The starting design was a 72-residue helical minibinder directed at a DUF302 domain-containing protein from Hymenobacter coccineus. It had no settled way of sitting on that target, since no placement could be assigned with confidence. All the structures and effects on binding described here came from computation, so they are presumably reasonable guesses and not measurements.

Target sequence: MGLLHTTAADLPHFVLAHAKVMAMVVRAESAAGARLRPVFEQFATNRAYAGITFVWLPAADAAPAGPLLTAPFFCTFAQGQLVYSDTLTTEQQVRGVLHALHAHG

Starting binder sequence: SPREEFLKKLSPERRRRMEEMVRVADELDGMSADEVKQLAMEADGEDADLYDQIYLDMLVSRKRKKRKKKKQ

Predicted structure:
Amino acid sequence: MGLLHTTAADLPHFVLAHAKVMAMVVRAESAAGARLRPVFEQFATNRAYAGITFVWLPAADAAPAGPLLTAPFFCTFAQGQLVYSDTLTTEQQVRGVLHALHAHG
Amino acid sequence: SPREEFLKKLSPERRRRMEEMVRVADELDGMSADEVKQLAMEADGEDADLYDQIYLDMLVSRKRKKRKKKKQ
Repeated sequence: MGLLHTTAADLPHFVLAHAKVMAMVVRAESAAGARLRPVFEQFATNRAYAGITFVWLPAADAAPAGPLLTAPFFCTFAQGQLVYSDTLTTEQQVRGVLHALHAHG
Repeated sequence: SPREEFLKKLSPERRRRMEEMVRVADELDGMSADEVKQLAMEADGEDADLYDQIYLDMLVSRKRKKRKKKKQ
């Protein structure tokens, strides 16, 4: 399935349509975002996580006034409910959250 | 609750961080997303990041759980 590009307007549709969603909200200028984007893409193509829908959107789309967030913001949804959100800066942190979402329910 | 079950799977550090975020968000209860964004714009450093994170959480959560009914 791979990592899908979405928008703030469309994110709720993904959340309601899929059992598990993991979203990455990232600024273009984020060094941690640039490091973690390929990692997140790799997770999104891994068949072990086939039950999870992976999406990303630009932070500017979510918050046009220019948020100060320097680290990527991640959020996870299960059965249409937000169950976790955090700023994460390392692959290990992202994997830990992904593992928790995968095992959820 | 589904959130509590999810949190049990996280490291203690991540759980404490999430609990702190929930506590701050509760202190901001009743504020609009725009008001929280204004707080983020006025704050410095770590506080600004905290409010921006809460703002994004509000946008993601709020839009999508229920339709509001209006009597016409």

## Variant 1: R64->Y

For the R64->Y variant, the predicted strength of binding grew. The binder now had a defined pose, in which Y64, on its fourth helix, lay against target L11, P12, V15 and F77. This patch is nonpolar, and an aromatic ring probably suited it better than a flexible, charged arginine. The variant became the current lead.

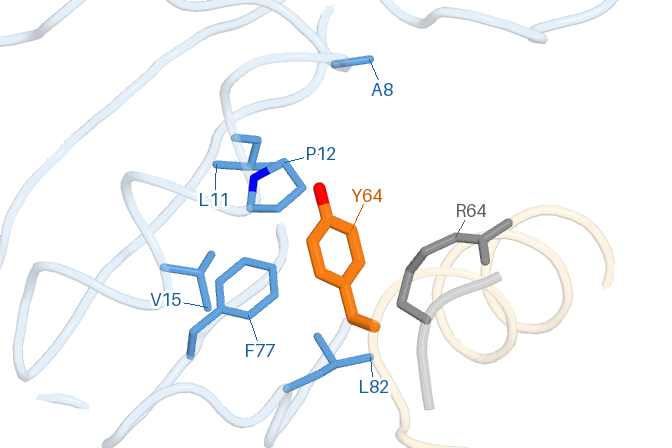
R64->Y near target L11, P12, V15 and F77, with the old side chain gray, the new one orange and target residues blue. Only one of the repeated predictions is pictured each time, with dashes for its possible hydrogen bonds; the discussion ignores those that don't recur across predictions.

## Variant 2: A40->Q/V60->E

Per the model, A40->Q/V60->E probably lowered affinity sharply, and no reliable pose remained. Binder A40, in the third helix, had made no consistent contact, whereas V60, in the fourth, had rested on target F73, C75 and L82. Burying a carboxylate among such residues is costly, which makes E60 the likelier cause, although the two substitutions were not separated.

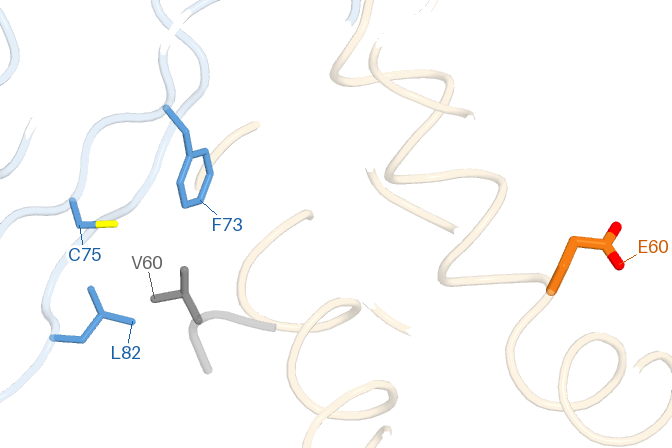
V60->E superposed on the earlier pose, beside target F73, C75 and L82.

## Variant 3: F6->Y/K37->F

Predicted affinity following F6->Y/K37->F turned out far lower, again without a dependable placement. Binder F6, in the first helix, had nestled among target T76, V83, Y84, V97, A100, L101 and H104, while K37, in the third, only grazed target A63. A hydroxyl may have fitted poorly in that largely hydrophobic site, but the new phenylalanine at 37 could also have contributed.

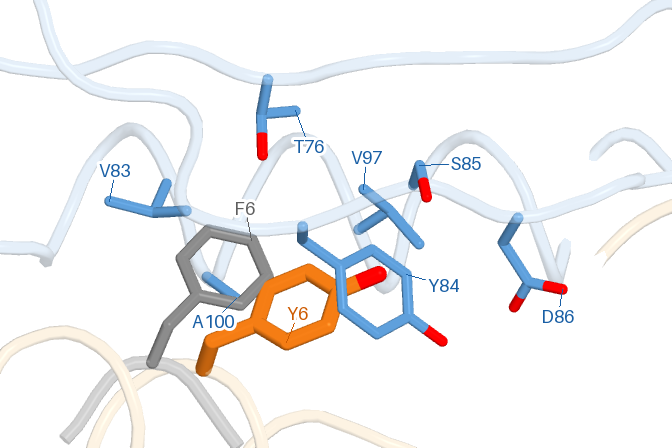
F6->Y superposed on the earlier pose, near target V83, Y84, V97 and A100.

## Variant 4: F6->L/M18->I

The computed consequence of F6->L/M18->I was a large loss in binding, and the pose became uncertain. Both displaced residues had touched target Y84, F6 from the binder's first helix and M18 from its second. The replacements were still hydrophobic, so shape may have mattered: leucine lacks the broad ring, and isoleucine is branched and reaches less far than methionine. Their individual effects remained unknown.

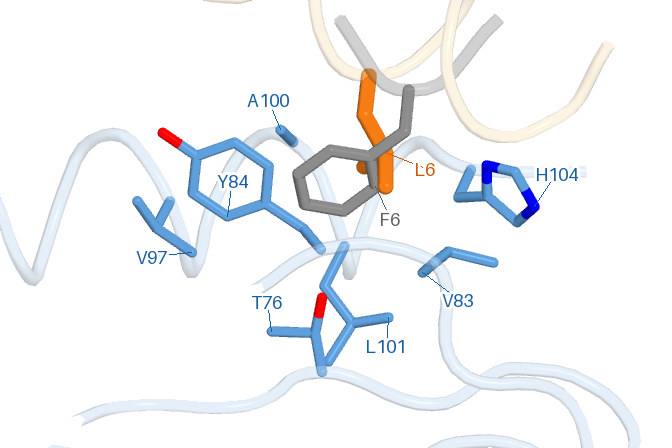
F6->L superposed on the earlier pose, among target V83, Y84, L101 and H104.

## Variant 5: R3->E/R14->K

Set against the current lead, R3->E/R14->K fell far short in predicted binding and could not be placed reliably. Binder R3 had only brushed target V83, but R14, in the second helix, had formed a salt bridge with target D86. Lysine keeps the charge while giving up arginine's flat, hydrogen-bonding head. Either that change or the charge reversal at position 3 could have been responsible.

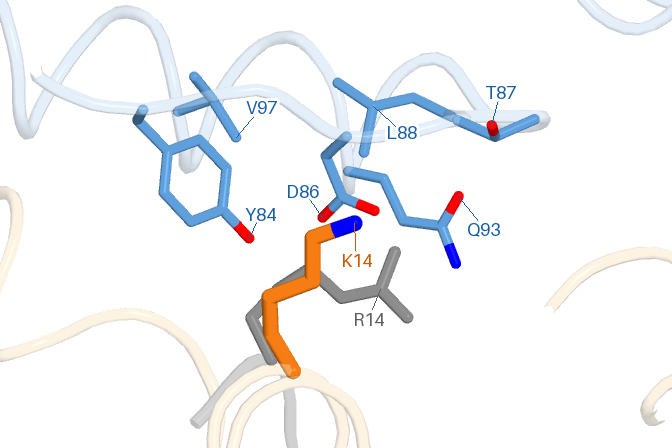
R14->K superposed on the earlier pose, near target Y84, D86 and T87.

## Variant 6: D52->A/K63->A

The modeled complex suggested that D52->A/K63->A tightened binding greatly. On the fourth helix, binder D52 had formed a salt bridge with target R27 and touched L69, whereas A52 sat against target A62 and F73. Binder K63 had hydrogen-bonded to the backbone of target A8 and touched P12, and A63 kept only the P12 contact.

The pose also shifted. Binder R14 gained contacts with target Y84 and the T87 backbone, and R17 with target D86. Meanwhile binder F6 left target T76, and binder Q53 and D57 lost hydrogen bonds to target D86 and S85, respectively. Two small side chains plausibly let the helix settle more favorably, though neither can be credited alone. This variant became the current lead.

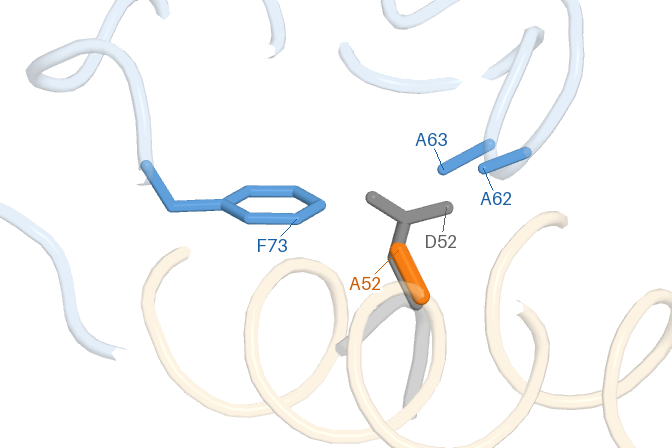
D52->A in the new pose, beside target A62, A63 and F73.

## Variant 7: R17->K/Y64->V

For the R17->K/Y64->V variant, the predicted strength of binding shrank. Binder K17 preserved the arginine's salt bridge with target D86 but not its hydrogen bond to T87. Binder Y64, which in the shifted pose lay on target L16, G80 and Q81, gave way to a valine that missed Q81. Binder L7 and L56 also lost their hold on target Y84 and L57, respectively. Both shorter side chains covered less, so either may have hurt.

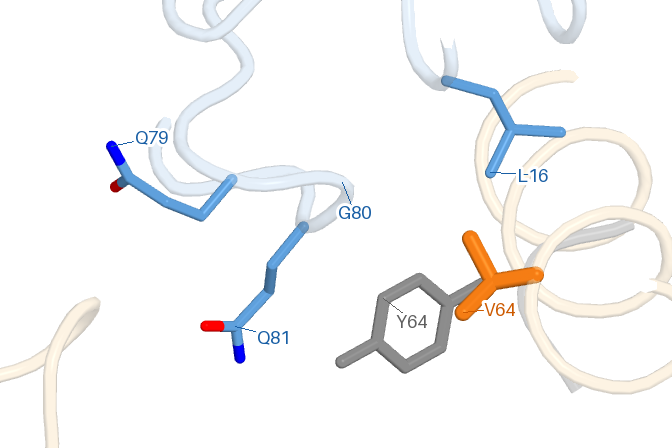
Y64->V beside target L16, Q79, G80 and Q81.

## Variant 8: G45->I

Per the model, G45->I probably weakened binding severely, leaving no trustworthy pose. G45 lay in the loop before the binder's fourth helix and scarcely met target L68. So slight a contact does not explain the result. One possibility is that the loop tolerated isoleucine's branching next to the backbone poorly.

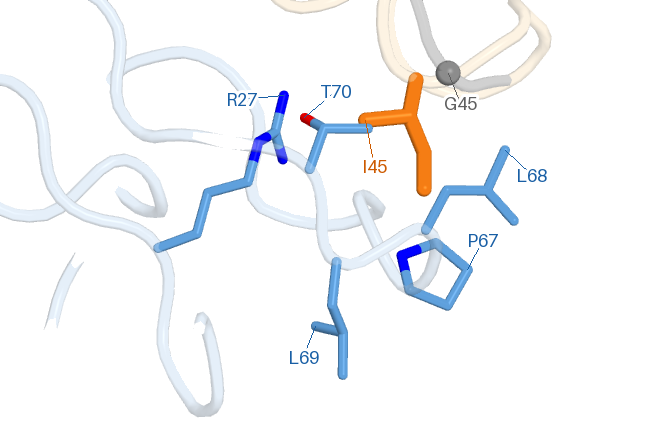
G45->I superposed on the earlier pose, near target P67, L68, L69 and T70.

## Variant 9: A52->F

Predicted affinity following A52->F turned out much lower. The ring kept the alanine's contacts with target A62 and F73 and added V25 and A59. Elsewhere, however, binder M21 left target L82, D49 left target T87, and Q53 lost its hydrogen bond to the target's D86 backbone. The extra bulk probably propped the surfaces apart, showing how local gains can cost packing farther away.

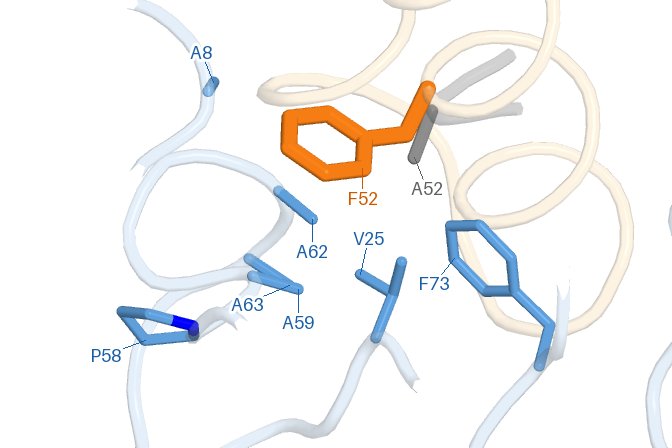
A52->F among target V25, A59, A62 and F73.

## Variant 10: V60->M/R67->W

The computed consequence of V60->M/R67->W was a steep drop in affinity. In the current lead, binder V60 filled the patch of target L11, P12, V15 and F77, but M60 touched only C75. Binder R67 had packed against target L16 and hydrogen-bonded to its backbone, whereas W67 lay on target P12 and H13.

The binder moved, gaining some first-helix contacts while its L7 and R14 left target Y84 and its M18 left target L82. Either larger residue may have dislodged it.

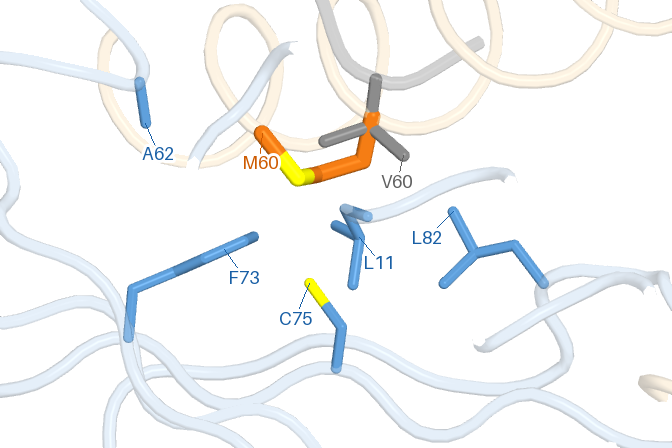
V60->M in the variant's pose, near target L11, F73, C75 and L82.

## Variant 11: G45->Y

Set against the current lead, G45->Y roughly matched it in predicted binding and was not carried forward. The tyrosine reached from the binder's loop to target T70, while binder Q53 lost its hydrogen bond to the target's D86 backbone. Size alone therefore cannot explain the isoleucine result, and branching near the backbone remained a plausible difference.

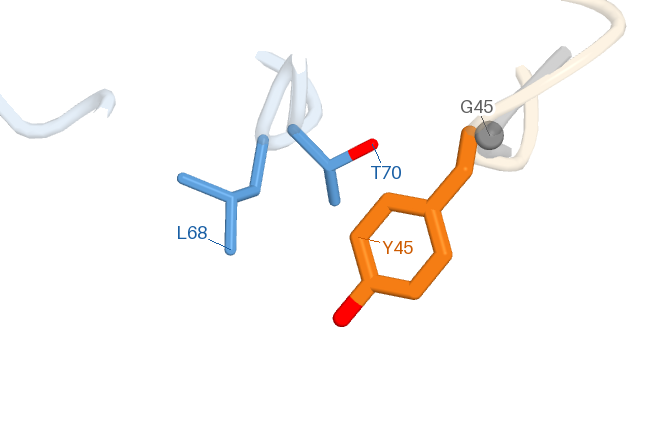
G45->Y beside target L68 and T70.

## Variant 12: F6->N

The modeled complex suggested that F6->N loosened binding greatly. Binder F6 had packed among target V83, Y84, A100, L101 and H104, whereas asparagine held no consistent contact. Its binder neighbors R3, L7 and K9 also came away from target V83, Y84 and A100, respectively. This lone substitution implied that the ring anchored the first helix, a job a small polar amide could not do.

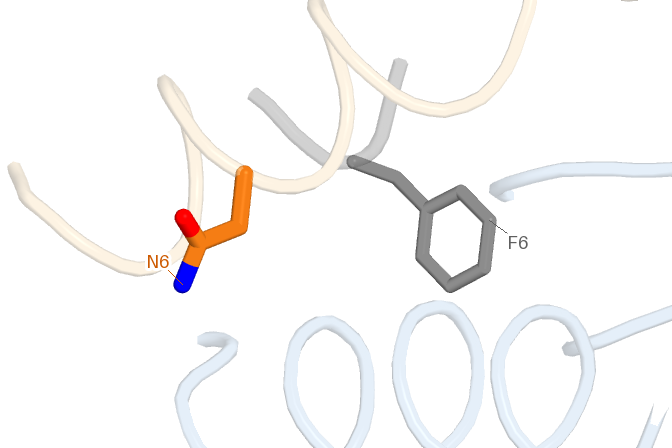
F6->N in the variant's pose, with no target residue close enough to be drawn.

## Variant 13: R67->K

For the R67->K variant, the predicted strength of binding shrank markedly. Lysine hardly reached target L16, losing the arginine's packing and backbone hydrogen bond. More distant contacts went too, including that of binder M21 with target L82. Since the charge was unchanged, arginine's reach and hydrogen-bonding geometry were probably what secured this end of the fourth helix.

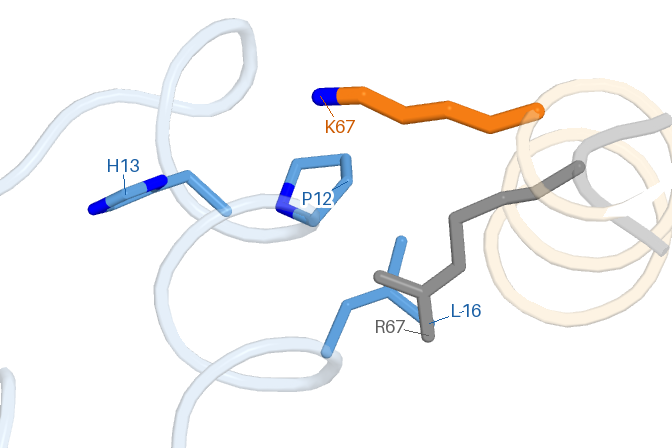
R67->K near target P12, H13 and L16.

## Variant 14: A63->L

Per the model, A63->L probably lowered affinity a great deal. Leucine still touched target P12, but the pose shifted. Binder P2, F6 and K9 picked up contacts, while R3 lost its hydrogen bond to the target's L82 backbone and R14 left target Y84 and T87. There seemed to be little room over P12, consistent with the earlier gain when lysine was trimmed here as part of a pair.

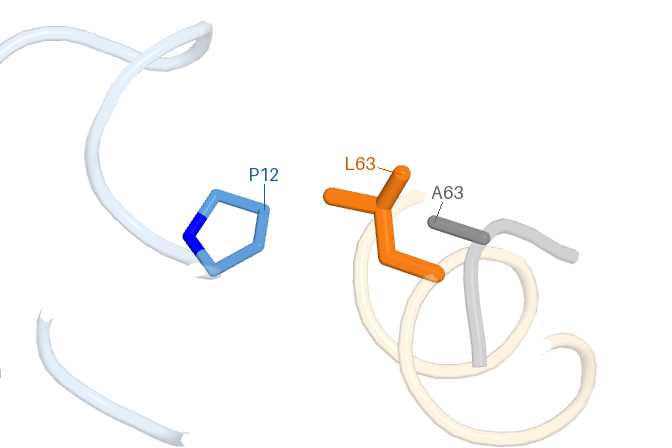
A63->L beside target P12.

## Variant 15: V60->H

Predicted affinity following V60->H turned out far lower, and the binder adopted a different pose. Instead of covering target L11, P12, V15 and F77, H60 lay against target P67, L69 and F73 and hydrogen-bonded to the P67 backbone. Together with the glutamate and methionine variants, this suggested that position 60 needed a side chain both compact and nonpolar.

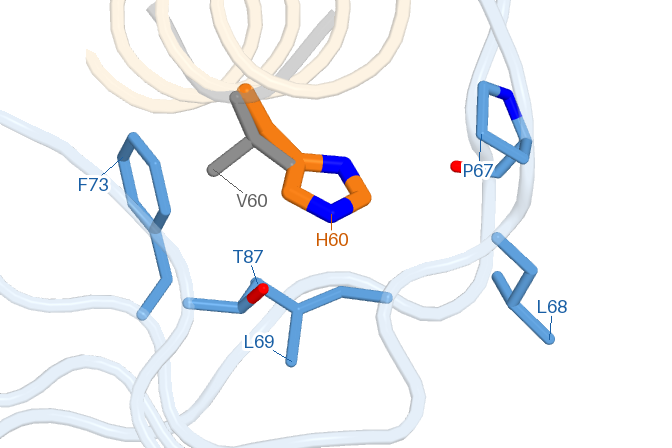
V60->H in the variant's pose, near target P67, L69 and F73.

## Variant 16: P2->M/Q53->W

The computed consequence of P2->M/Q53->W was a heavy loss in binding. Binder P2 had only skimmed target V83 and H104, whereas M2 packed on both and on A78, Q79 and Q81. Binder W53 retained the glutamine's contacts with target F73 and S85 and spread onto D86 and T87, exchanging a hydrogen bond to the D86 backbone for one to the S85 backbone.

Yet binder R3, R14 and R17 each lost an interaction. The added bulk may have displaced them, but the contacts do not show which substitution was responsible.

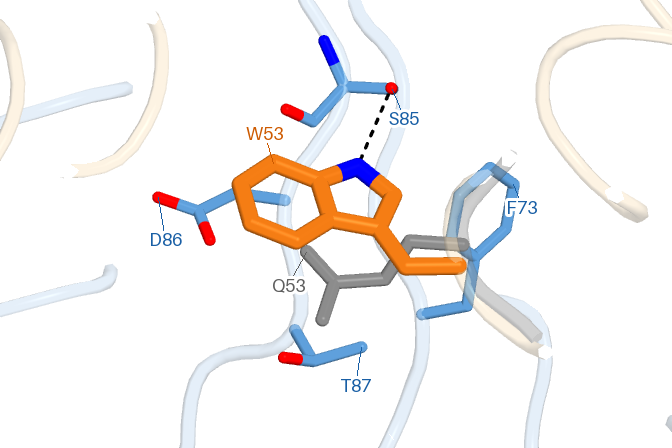
Q53->W beside target F73, S85, D86 and T87.

## Variant 17: D49->T/Q53->R

Set against the current lead, D49->T/Q53->R came out ahead in predicted binding. Early in the fourth helix, binder T49 gave up the aspartate's salt bridge with target R27 and its contact with T87, and packed on target F73. Binder R53 kept the glutamine's packing on target F73 and S85 and its hydrogen bond to S85, and bonded to the backbone of S85 in place of D86.

Binder L10 and R14 lost contact with target V97 and L88, respectively. Better coverage of F73 and a more positive charge near the target's acidic D86 may have outweighed this, although the substitutions were tested only together. The variant became the current lead.

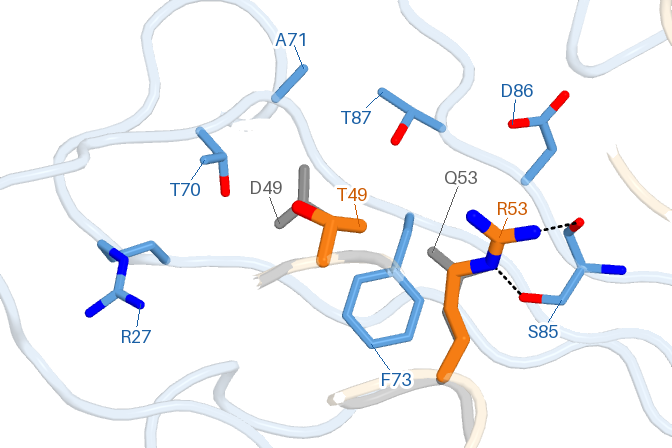
D49->T/Q53->R near target R27, F73, S85 and D86.

## Variant 18: L10->M/R53->A

The modeled complex suggested that L10->M/R53->A loosened binding. M10, in the binder's first loop, touched target Y84 just as leucine had. A53, however, lost the hydrogen bonds to target S85 and kept only glancing contacts with it and with F73, C75 and L82. The binder's N-terminus gained hydrogen bonds, but its L7, V60 and Y64 each lost a packing partner. Removing the arginine was the likelier cause, though it was not isolated.

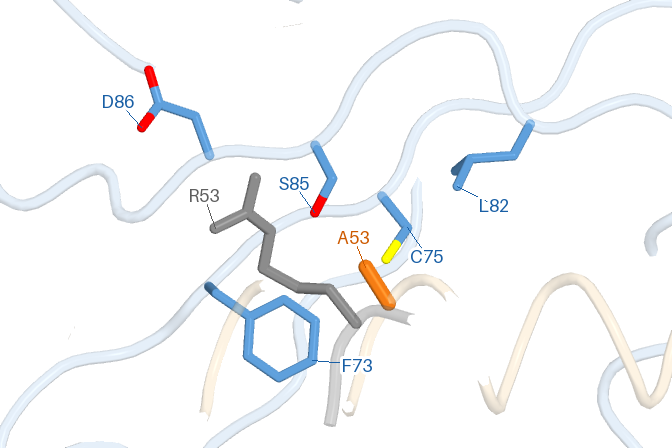
R53->A near target F73, C75, L82 and S85.

## The design and its target

The best design was variant 17, which carried D49->T/D52->A/Q53->R/K63->A/R64->Y. It had a confidently modeled interface and was predicted to bind far better than the start.

Final binder sequence: SPREEFLKKLSPERRRRMEEMVRVADELDGMSADEVKQLAMEADGEDATLYARIYLDMLVSRAYKKRKKKKQ

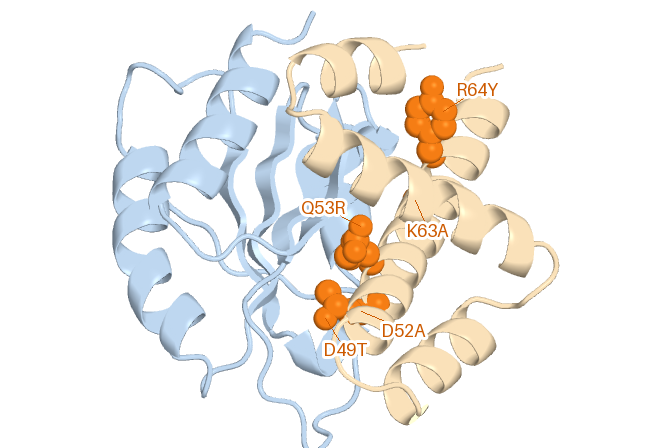
The whole final complex, with the target pale blue, the binder pale orange and the side chains that differ from the start as orange spheres.

The predictions favored two hydrophobic anchors on the binder. One was the phenylalanine at 6, set among target V83, Y84, A100, L101 and H104 and supported by binder L7, L10 and M18 on target Y84. The other was the fourth helix, with a compact valine at 60 on target L11, P12, V15 and F77, and a tyrosine at 64 over target L16, G80 and Q81. Small residues were favored where that helix approached closely, with alanine at 52 against target A62 and F73 and at 63 against target P12.

Around these anchors, the predictions favored arginine at 67 for the target's L16 backbone. With less certainty, because they changed only in pairs, they favored threonine at 49 on target F73 and arginines at 14, 17 and 53 along target Y84 to D86. Salt bridges to target R27 appeared dispensable. The changes to avoid, by the same predictions, were polar residues at 6 or 60, bulk at 52, 60 or 63, isoleucine at 45, and lysine in place of a contacting arginine.